Antibody mutations against a LuxR-type helix-turn-helix protein

The target is an HTH luxR-type domain-containing protein from Streptosporangiales.

Target sequence: MRVDDPTRMGLSKREAEVMELIATGHSNGEIAQRLFLSEKTVKNHVNRIYAKLGVESRDTAIGRWLGTTRSDDA

Starting antibody Fv, numbered sequentially along each chain: VH: EVQLQQSGAELVRPGASVKLSCTASGFTLTDYQMHWVKQRPEQGLEWIGRIYLKYGSIRYAPKFQDKATITADTSSNTAYLQLSSLTSEDTAVYYCTRIDRRTFGAMAYWGQGTTLTVSS VL: DIQMTQTTSSLSASLGDRVTISCRASQDVINFLNWYQQKPDGTVKLLIYYASELHSGVPSRFSGSGSGTDYSLTISNLEQEDIATYFCQQGLLGLATFGGGTKVEIK

This is the structural model for those sequences.
Amino acid sequence: MRVDDPTRMGLSKREAEVMELIATGHSNGEIAQRLFLSEKTVKNHVNRIYAKLGVESRDTAIGRWLGTTRSDDA
Amino acid sequence: EVQLQQSGAELVRPGASVKLSCTASGFTLTDYQMHWVKQRPEQGLEWIGRIYLKYGSIRYAPKFQDKATITADTSSNTAYLQLSSLTSEDTAVYYCTRIDRRTFGAMAYWGQGTTLTVSS
Amino acid sequence: DIQMTQTTSSLSASLGDRVTISCRASQDVINFLNWYQQKPDGTVKLLIYYASELHSGVPSRFSGSGSGTDYSLTISNLEQEDIATYFCQQGLLGLATFGGGTKVEIK
Repeated sequence: MRVDDPTRMGLSKREAEVMELIATGHSNGEIAQRLFLSEKTVKNHVNRIYAKLGVESRDTAIGRWLGTTRSDDA
Repeated sequence: EVQLQQSGAELVRPGASVKLSCTASGFTLTDYQMHWVKQRPEQGLEWIGRIYLKYGSIRYAPKFQDKATITADTSSNTAYLQLSSLTSEDTAVYYCTRIDRRTFGAMAYWGQGTTLTVSS
Repeated sequence: DIQMTQTTSSLSASLGDRVTISCRASQDVINFLNWYQQKPDGTVKLLIYYASELHSGVPSRFSGSGSGTDYSLTISNLEQEDIATYFCQQGLLGLATFGGGTKVEIK
């Protein structure tokens, strides 16, 4: 079982969307531009995402999101 | 000018192993997710797995968990797909792909494919 | 696992027809749904990303729509060069699951 479900991590649909773009390599400014949001709104989403994932950095958030070990159940 | 150059066609015997390569130019391999995709003759595209070196993340589709090993060499900017215990079911074209930020992580860049034939 | 289903494996249409190809995901993919074209020579290229965004250089007769679990690719005016197999693919969590493909042929 290797599938992480964004809703099982407690993220809303918009938060999962933002996190996916973070994991693709976008900055907060780029996300704001592409989703037609203010940068402040994106920062608020990012802070809520970090709290829900239990992380304090962007790199740790990306690693949690993508699964950083081969034993991501394999 | 992003380019993915794949190794040449392979003809191998059942039971052997093979290692296919995908050399990247125009970008640094560690910065992007690199994916491998299988296509058997007259069949659809099957995702094998991907590697994202920046975050130490390697994922495989369940079907390929015991068949495929994805690695990379940053010094040569090359990703690899190793296939073990080859059978006729492994006869296919194998593509490497790279995602793109501008396309929200879609596979915007495709290598030309490597044909693997497993035959006695 | 997220499964992607294209129930139509092949279809035939006339030049100039409007062609619609359906794709269903086993769960909500929040518009991280892409469409690819594979020509008969094996060349694969991205057509549509994020459900409805047209990739650079793709003719405007191609469009994507849908949300949640149900997505569609439409070719508004089928041309000879559109003979190809079309695949949907979900891209959540750095995973990539393809639909089975829909082959488009000219009558």

All structures and mutation effects described here come from computer prediction, not from experiment.

The first round tries heavy-chain Ser57Asp in CDR-H2, where the serine hydrogen-bonds to the backbone of target Leu66 and Gly67. Predicted binding is much weaker, and the starting design remains the parent. No reliable pose emerges, but a carboxylate cannot donate a hydrogen bond as a hydroxyl can, and it may be repelled by backbone carbonyls.

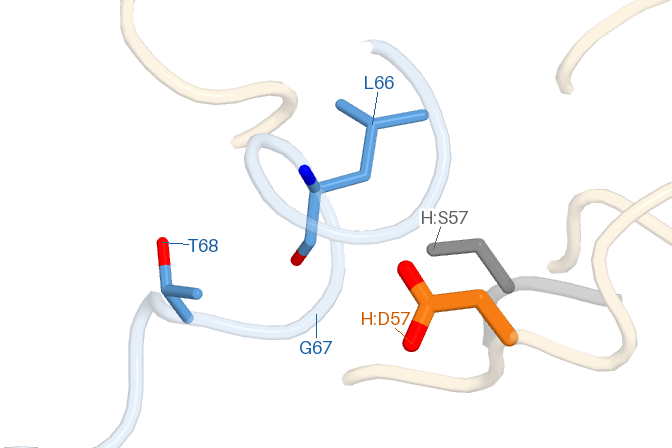
Heavy-chain Ser57Asp near target Leu66, Gly67 and Thr68, with the old side chain gray, the new one orange and target residues blue. Here and below, any dashes link polar atoms that lie close in one sampled model; some don't hold up in repeat predictions, and the text doesn't count them.

Heavy-chain Arg101Trp changes a CDR-H3 residue that lies against target Thr24, Gly25 and His26 and hydrogen-bonds to the last two. Predicted binding weakens sharply, so the mutation is dropped. The placement of the antibody becomes uncertain; presumably a rigid, neutral indole cannot replace a flexible cation along this loop.

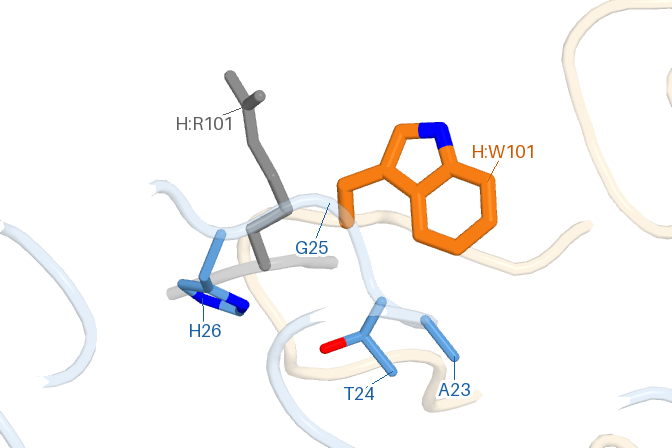
Heavy-chain Arg101Trp beside target Thr24, Gly25 and His26.

Also in CDR-H3, heavy-chain Gly105Asn adds a side chain where the glycine only grazes target Thr24. Predicted binding is essentially unchanged, and the parent stays. The asparagine rests on Thr24, but heavy-chain Arg101 stops packing against target Gly25, so gain and loss may cancel.

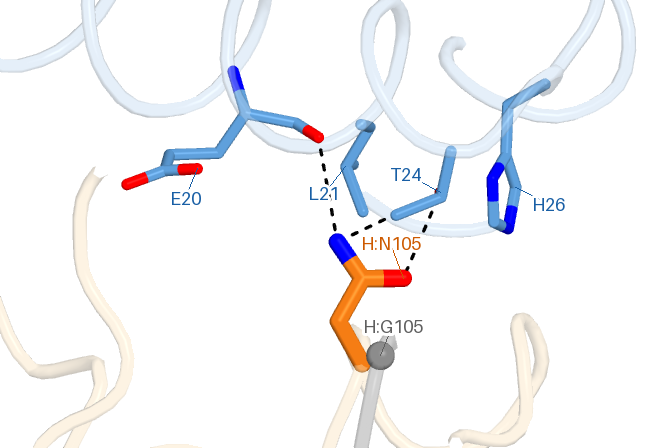
Heavy-chain Gly105Asn with target Leu21, Thr24 and His26.

Heavy-chain Arg59Tyr replaces a CDR-H2 arginine that hydrogen-bonds to the target's Leu66 backbone while sitting near the like charge of target Arg2. This makes little difference to predicted binding and is not kept. The tyrosine packs and hydrogen-bonds with Arg2, and heavy-chain Arg50 settles against Leu66. Losing the backbone bond probably offsets the relief from repulsion.

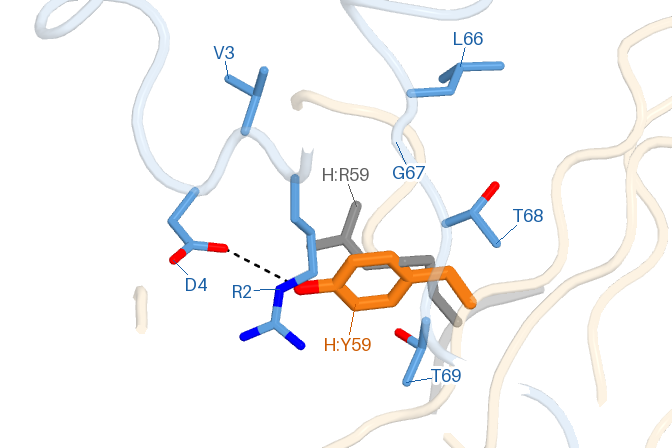
Heavy-chain Arg59Tyr among target Arg2, Leu66 and their neighbors.

The next round pairs heavy-chain Tyr55Gln with light-chain Ile30His. The CDR-H2 tyrosine covers target Asp59 and Ile62, while the CDR-L1 isoleucine touches target Lys13, Ala16 and Glu17. The pair gives far weaker predicted binding and is discarded. There is no trustworthy pose to inspect. Both mutations make a packing side chain more polar, and either could be responsible.

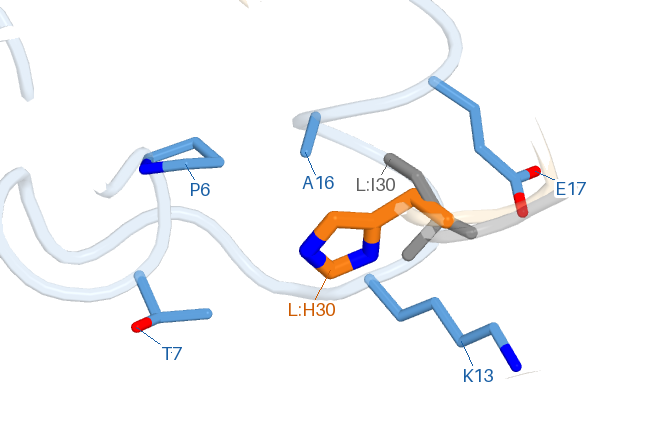
Light-chain Ile30His near target Lys13, Ala16 and Glu17.

Heavy-chain Arg101Lys returns to the arginine lying along target Thr24 to His26. Predicted binding is stronger, and this becomes the parent. Lysine gives up Thr24 and the hydrogen bond to Gly25, but keeps its packing on Gly25 and His26 and its backbone bond to His26. It also forms a salt bridge with target Glu30, the likely gain, which the arginine did not make and tryptophan could not.

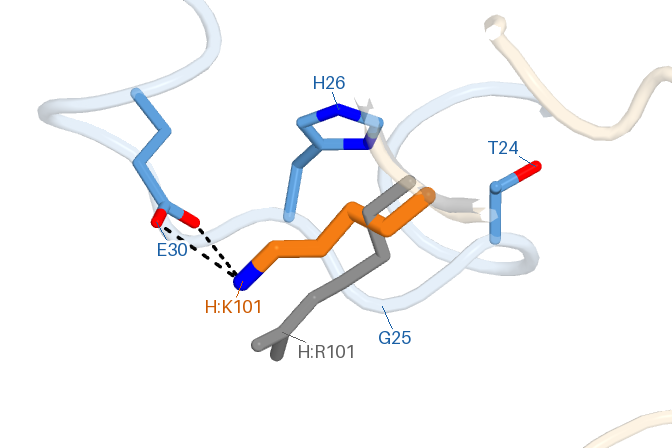
Heavy-chain Arg101Lys with target Gly25, His26 and Glu30.

In CDR-L3, light-chain Leu92His alters a leucine packed against target Pro6 and Glu20. The result is weaker predicted binding, so leucine stays. Histidine hydrogen-bonds to Glu20 but loses both packing contacts, suggesting that nonpolar coverage is worth more here than a polar bond.

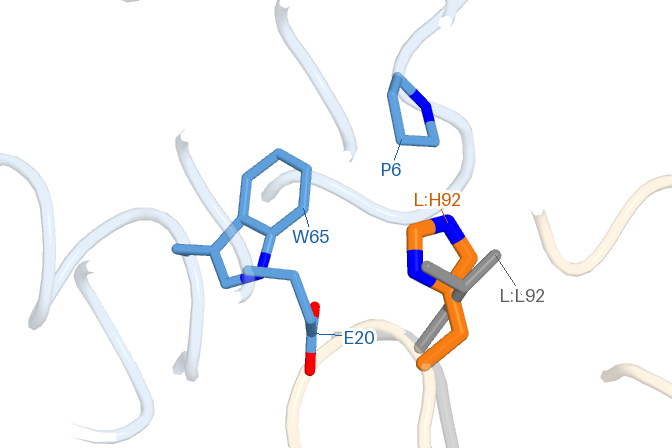
Light-chain Leu92His beside target Pro6, Glu20 and Trp65.

Light-chain Phe32Tyr and Leu93Tyr then go in together. Phe32, in CDR-L1, lies across target Glu17, Glu20 and Leu21; Leu93, in CDR-L3, touches target Asp4 and Trp65 and bonds through its backbone to Glu20. Predicted binding comes out much weaker, and neither is retained. Tyr32 gains a hydrogen bond to the Glu17 backbone but leaves Leu21. Tyr93 trades Asp4 for target Asp5 and Pro6, while light-chain Leu92 loses Pro6. The larger side chains may disturb a close fit, though their effects cannot be separated.

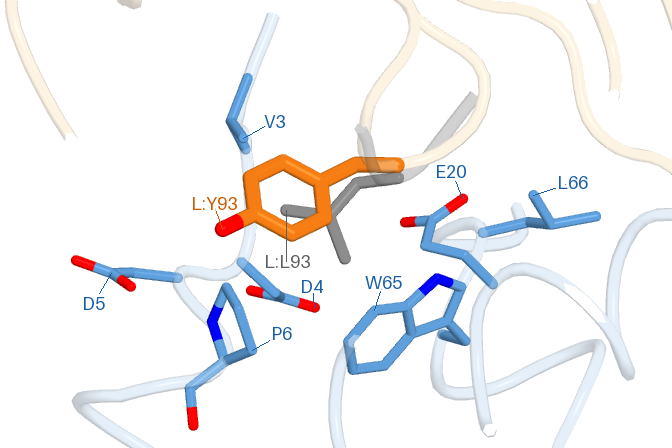
Light-chain Leu93Tyr with target Asp4, Asp5, Pro6 and Trp65.

Light-chain Tyr49Arg changes a framework residue that just brushes target Arg34. Binding is predicted to be weaker, leaving the parent in place. The new arginine finds no stable partner and the pose shifts. Heavy-chain Tyr55 and Arg102 gain contacts, but heavy-chain Lys101 loses target His26 and Glu30. Repulsion from Arg34 could be driving the movement.

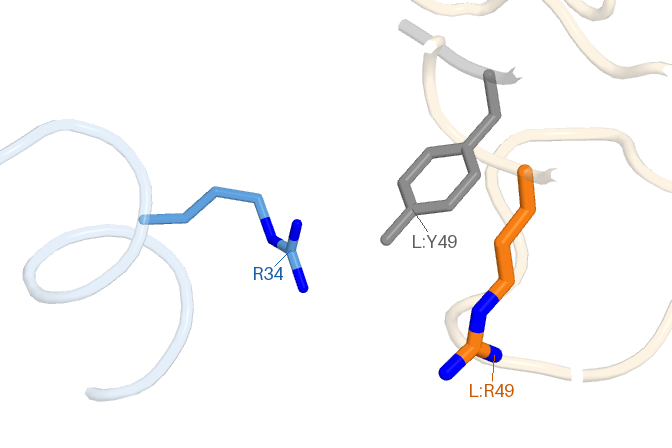
Light-chain Tyr49Arg near target Arg34.

Light-chain Leu93Arg is tried alone, at the leucine touching target Asp4 and Trp65. Predicted binding strengthens, and the mutation joins Lys101 in the parent. Arginine keeps the Trp65 packing and the backbone bond to target Glu20, reaches target Thr7 and Met9, and hydrogen-bonds to the backbones of target Pro6 and Trp65. Light-chain Ile2 and Leu92 also pick up Thr7. A long, flexible side chain with donors at its tip seems able to tie these two parts of the target together.

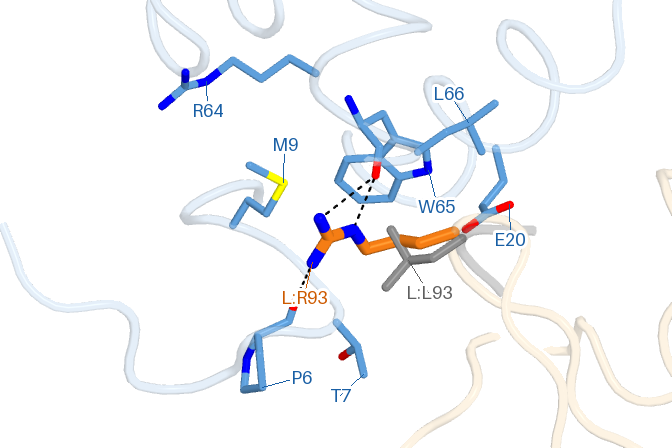
Light-chain Leu93Arg among target Pro6, Thr7, Met9 and Trp65.

Light-chain His55Ala trims a CDR-L2 residue with no persistent target contact. Predicted binding holds about level, and the parent is unchanged. Alanine makes no contact either, as expected outside the interface; the accompanying loss of packing between light-chain Ile2 and target Thr7 appears to matter little.

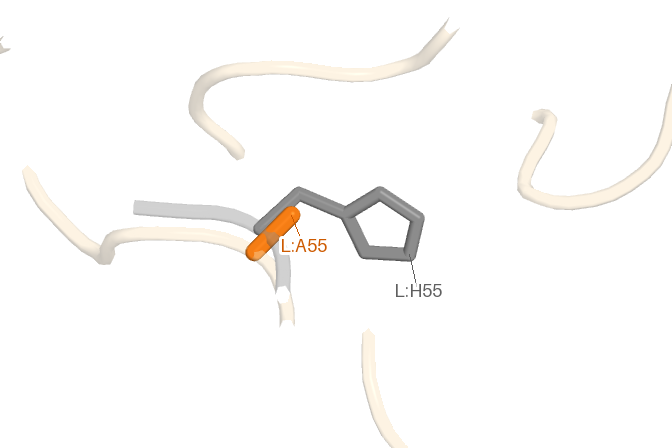
Light-chain His55Ala, with no target residue close enough to draw.

Light-chain Leu92Asp puts a charge where the leucine now touches target Thr7 and Glu20. It makes predicted binding weaker and is set aside. The aspartate forms a salt bridge with target Arg8 but sits close to the negative Glu20, and light-chain Arg93 loses target Pro6 and Met9. As with histidine, a new polar interaction apparently cannot pay for lost packing, and here repulsion probably adds to the cost.

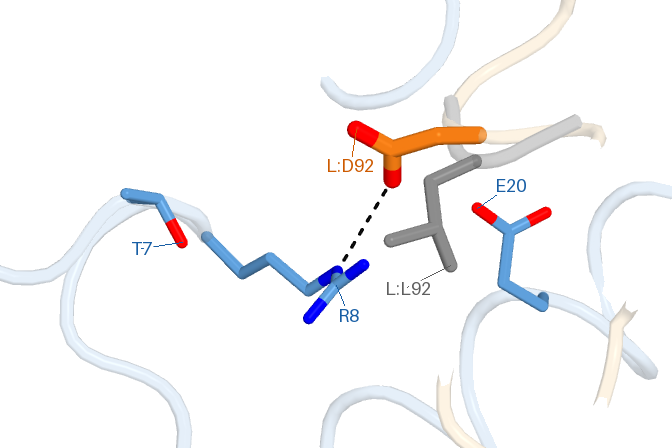
Light-chain Leu92Asp with target Thr7, Arg8 and Glu20.

Heavy-chain Phe104Val is combined with light-chain Leu92Phe. The CDR-H3 phenylalanine rests on target Leu21 and Arg34, and the leucine on target Thr7 and Glu20. Together they give stronger predicted binding, and both enter the parent. Val104 keeps only Arg34, which light-chain Tyr50 now packs against too. Phe92 covers Glu20 and reaches target Trp65, while a few light-chain contacts with target Pro6, Thr7 and Ala16 lapse. Aromatic packing at 92 and extra room around Arg34 are both plausible benefits, but neither mutation is tested alone.

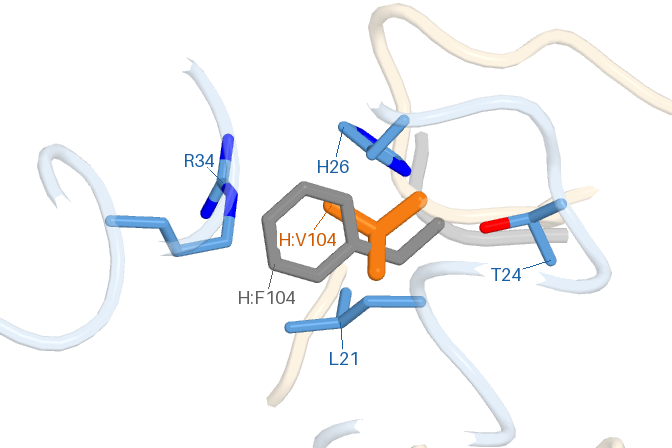
Heavy-chain Phe104Val near target Leu21, His26 and Arg34.

Light-chain Phe32Asp comes with the reversion Phe92Leu. Phe32 spans target Glu17, Glu20 and Leu21, and Phe92 spans Glu20 and Trp65. Predicted binding is far weaker, so both phenylalanines stay. Asp32 loses the ring's packing and sits near the like-charged Glu20, while Leu92 no longer reaches Trp65. Light-chain Tyr50 also loses its bond to Glu17, and CDR-H3 loosens at target His26 and Arg34. An acid facing acids is the natural suspect, though the reversion may contribute.

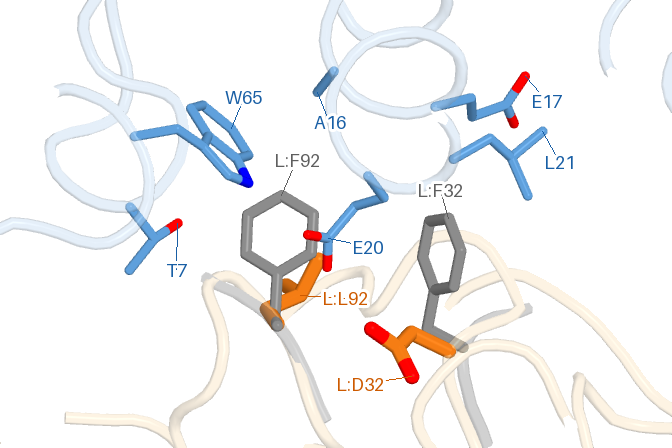
Light-chain Phe92Leu and Phe32Asp with target Glu17, Glu20, Leu21 and Trp65.

Heavy-chain Val104Leu and light-chain Ile30Thr change the valine on target Arg34 and the isoleucine on target Lys13 and Glu17. Weaker predicted binding follows, and the pair is dropped. Leu104 adds target Leu21 and His26, whereas Thr30 retains only Lys13. Either the lost Glu17 packing or crowding at 104 could be the cause; the contacts do not settle it.

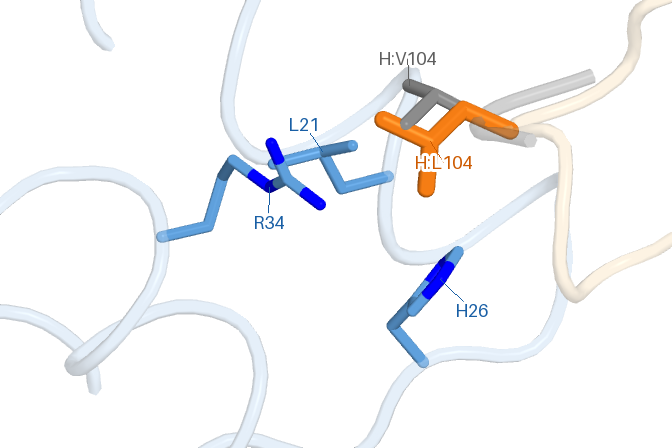
Heavy-chain Val104Leu beside target Leu21, His26 and Arg34.

The best design overall carries heavy-chain Arg101Lys and Phe104Val with light-chain Leu92Phe and Leu93Arg. Its predicted binding is much stronger than the starting design's, and its interface is modelled with confidence.

Final sequence: VH: EVQLQQSGAELVRPGASVKLSCTASGFTLTDYQMHWVKQRPEQGLEWIGRIYLKYGSIRYAPKFQDKATITADTSSNTAYLQLSSLTSEDTAVYYCTRIDKRTVGAMAYWGQGTTLTVSS VL: DIQMTQTTSSLSASLGDRVTISCRASQDVINFLNWYQQKPDGTVKLLIYYASELHSGVPSRFSGSGSGTDYSLTISNLEQEDIATYFCQQGFRGLATFGGGTKVEIK

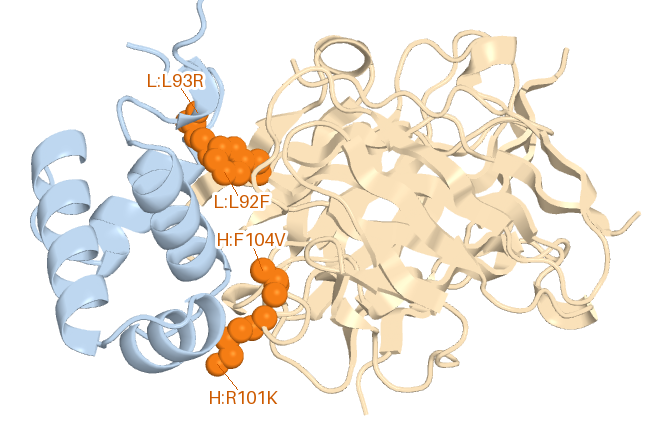
The final complex, with the target pale blue, the antibody pale orange and side chains that differ from the start as orange spheres.

The predictions favor nonpolar cover over the target's Glu17, Glu20, Leu21 and Trp65, supplied by phenylalanines at light-chain 32 and 92, with isoleucine at light-chain 30 alongside. They favor arginine at light-chain 93, against target Met9 and Trp65, and lysine at heavy-chain 101, reaching target Glu30. Target Arg34 is met by heavy-chain Val104 and light-chain Tyr50 and Glu53, while light-chain Asp28 pairs with target Arg8 and Lys13. In CDR-H2, the small hydroxyl of Ser57 suits the target backbone at Gly67, and Tyr55 covers target Asp59 and Ile62. The preferences at light-chain 30 and 32 and heavy-chain 55 and 104, and for phenylalanine over leucine at light-chain 92, rest on paired mutations and are less certain.

The predictions disfavor acids near target Glu20 or at heavy-chain 57, a positive charge at light-chain 49 beside target Arg34, a bulky ring at heavy-chain 101, and trading packing for a polar bond at light-chain 92.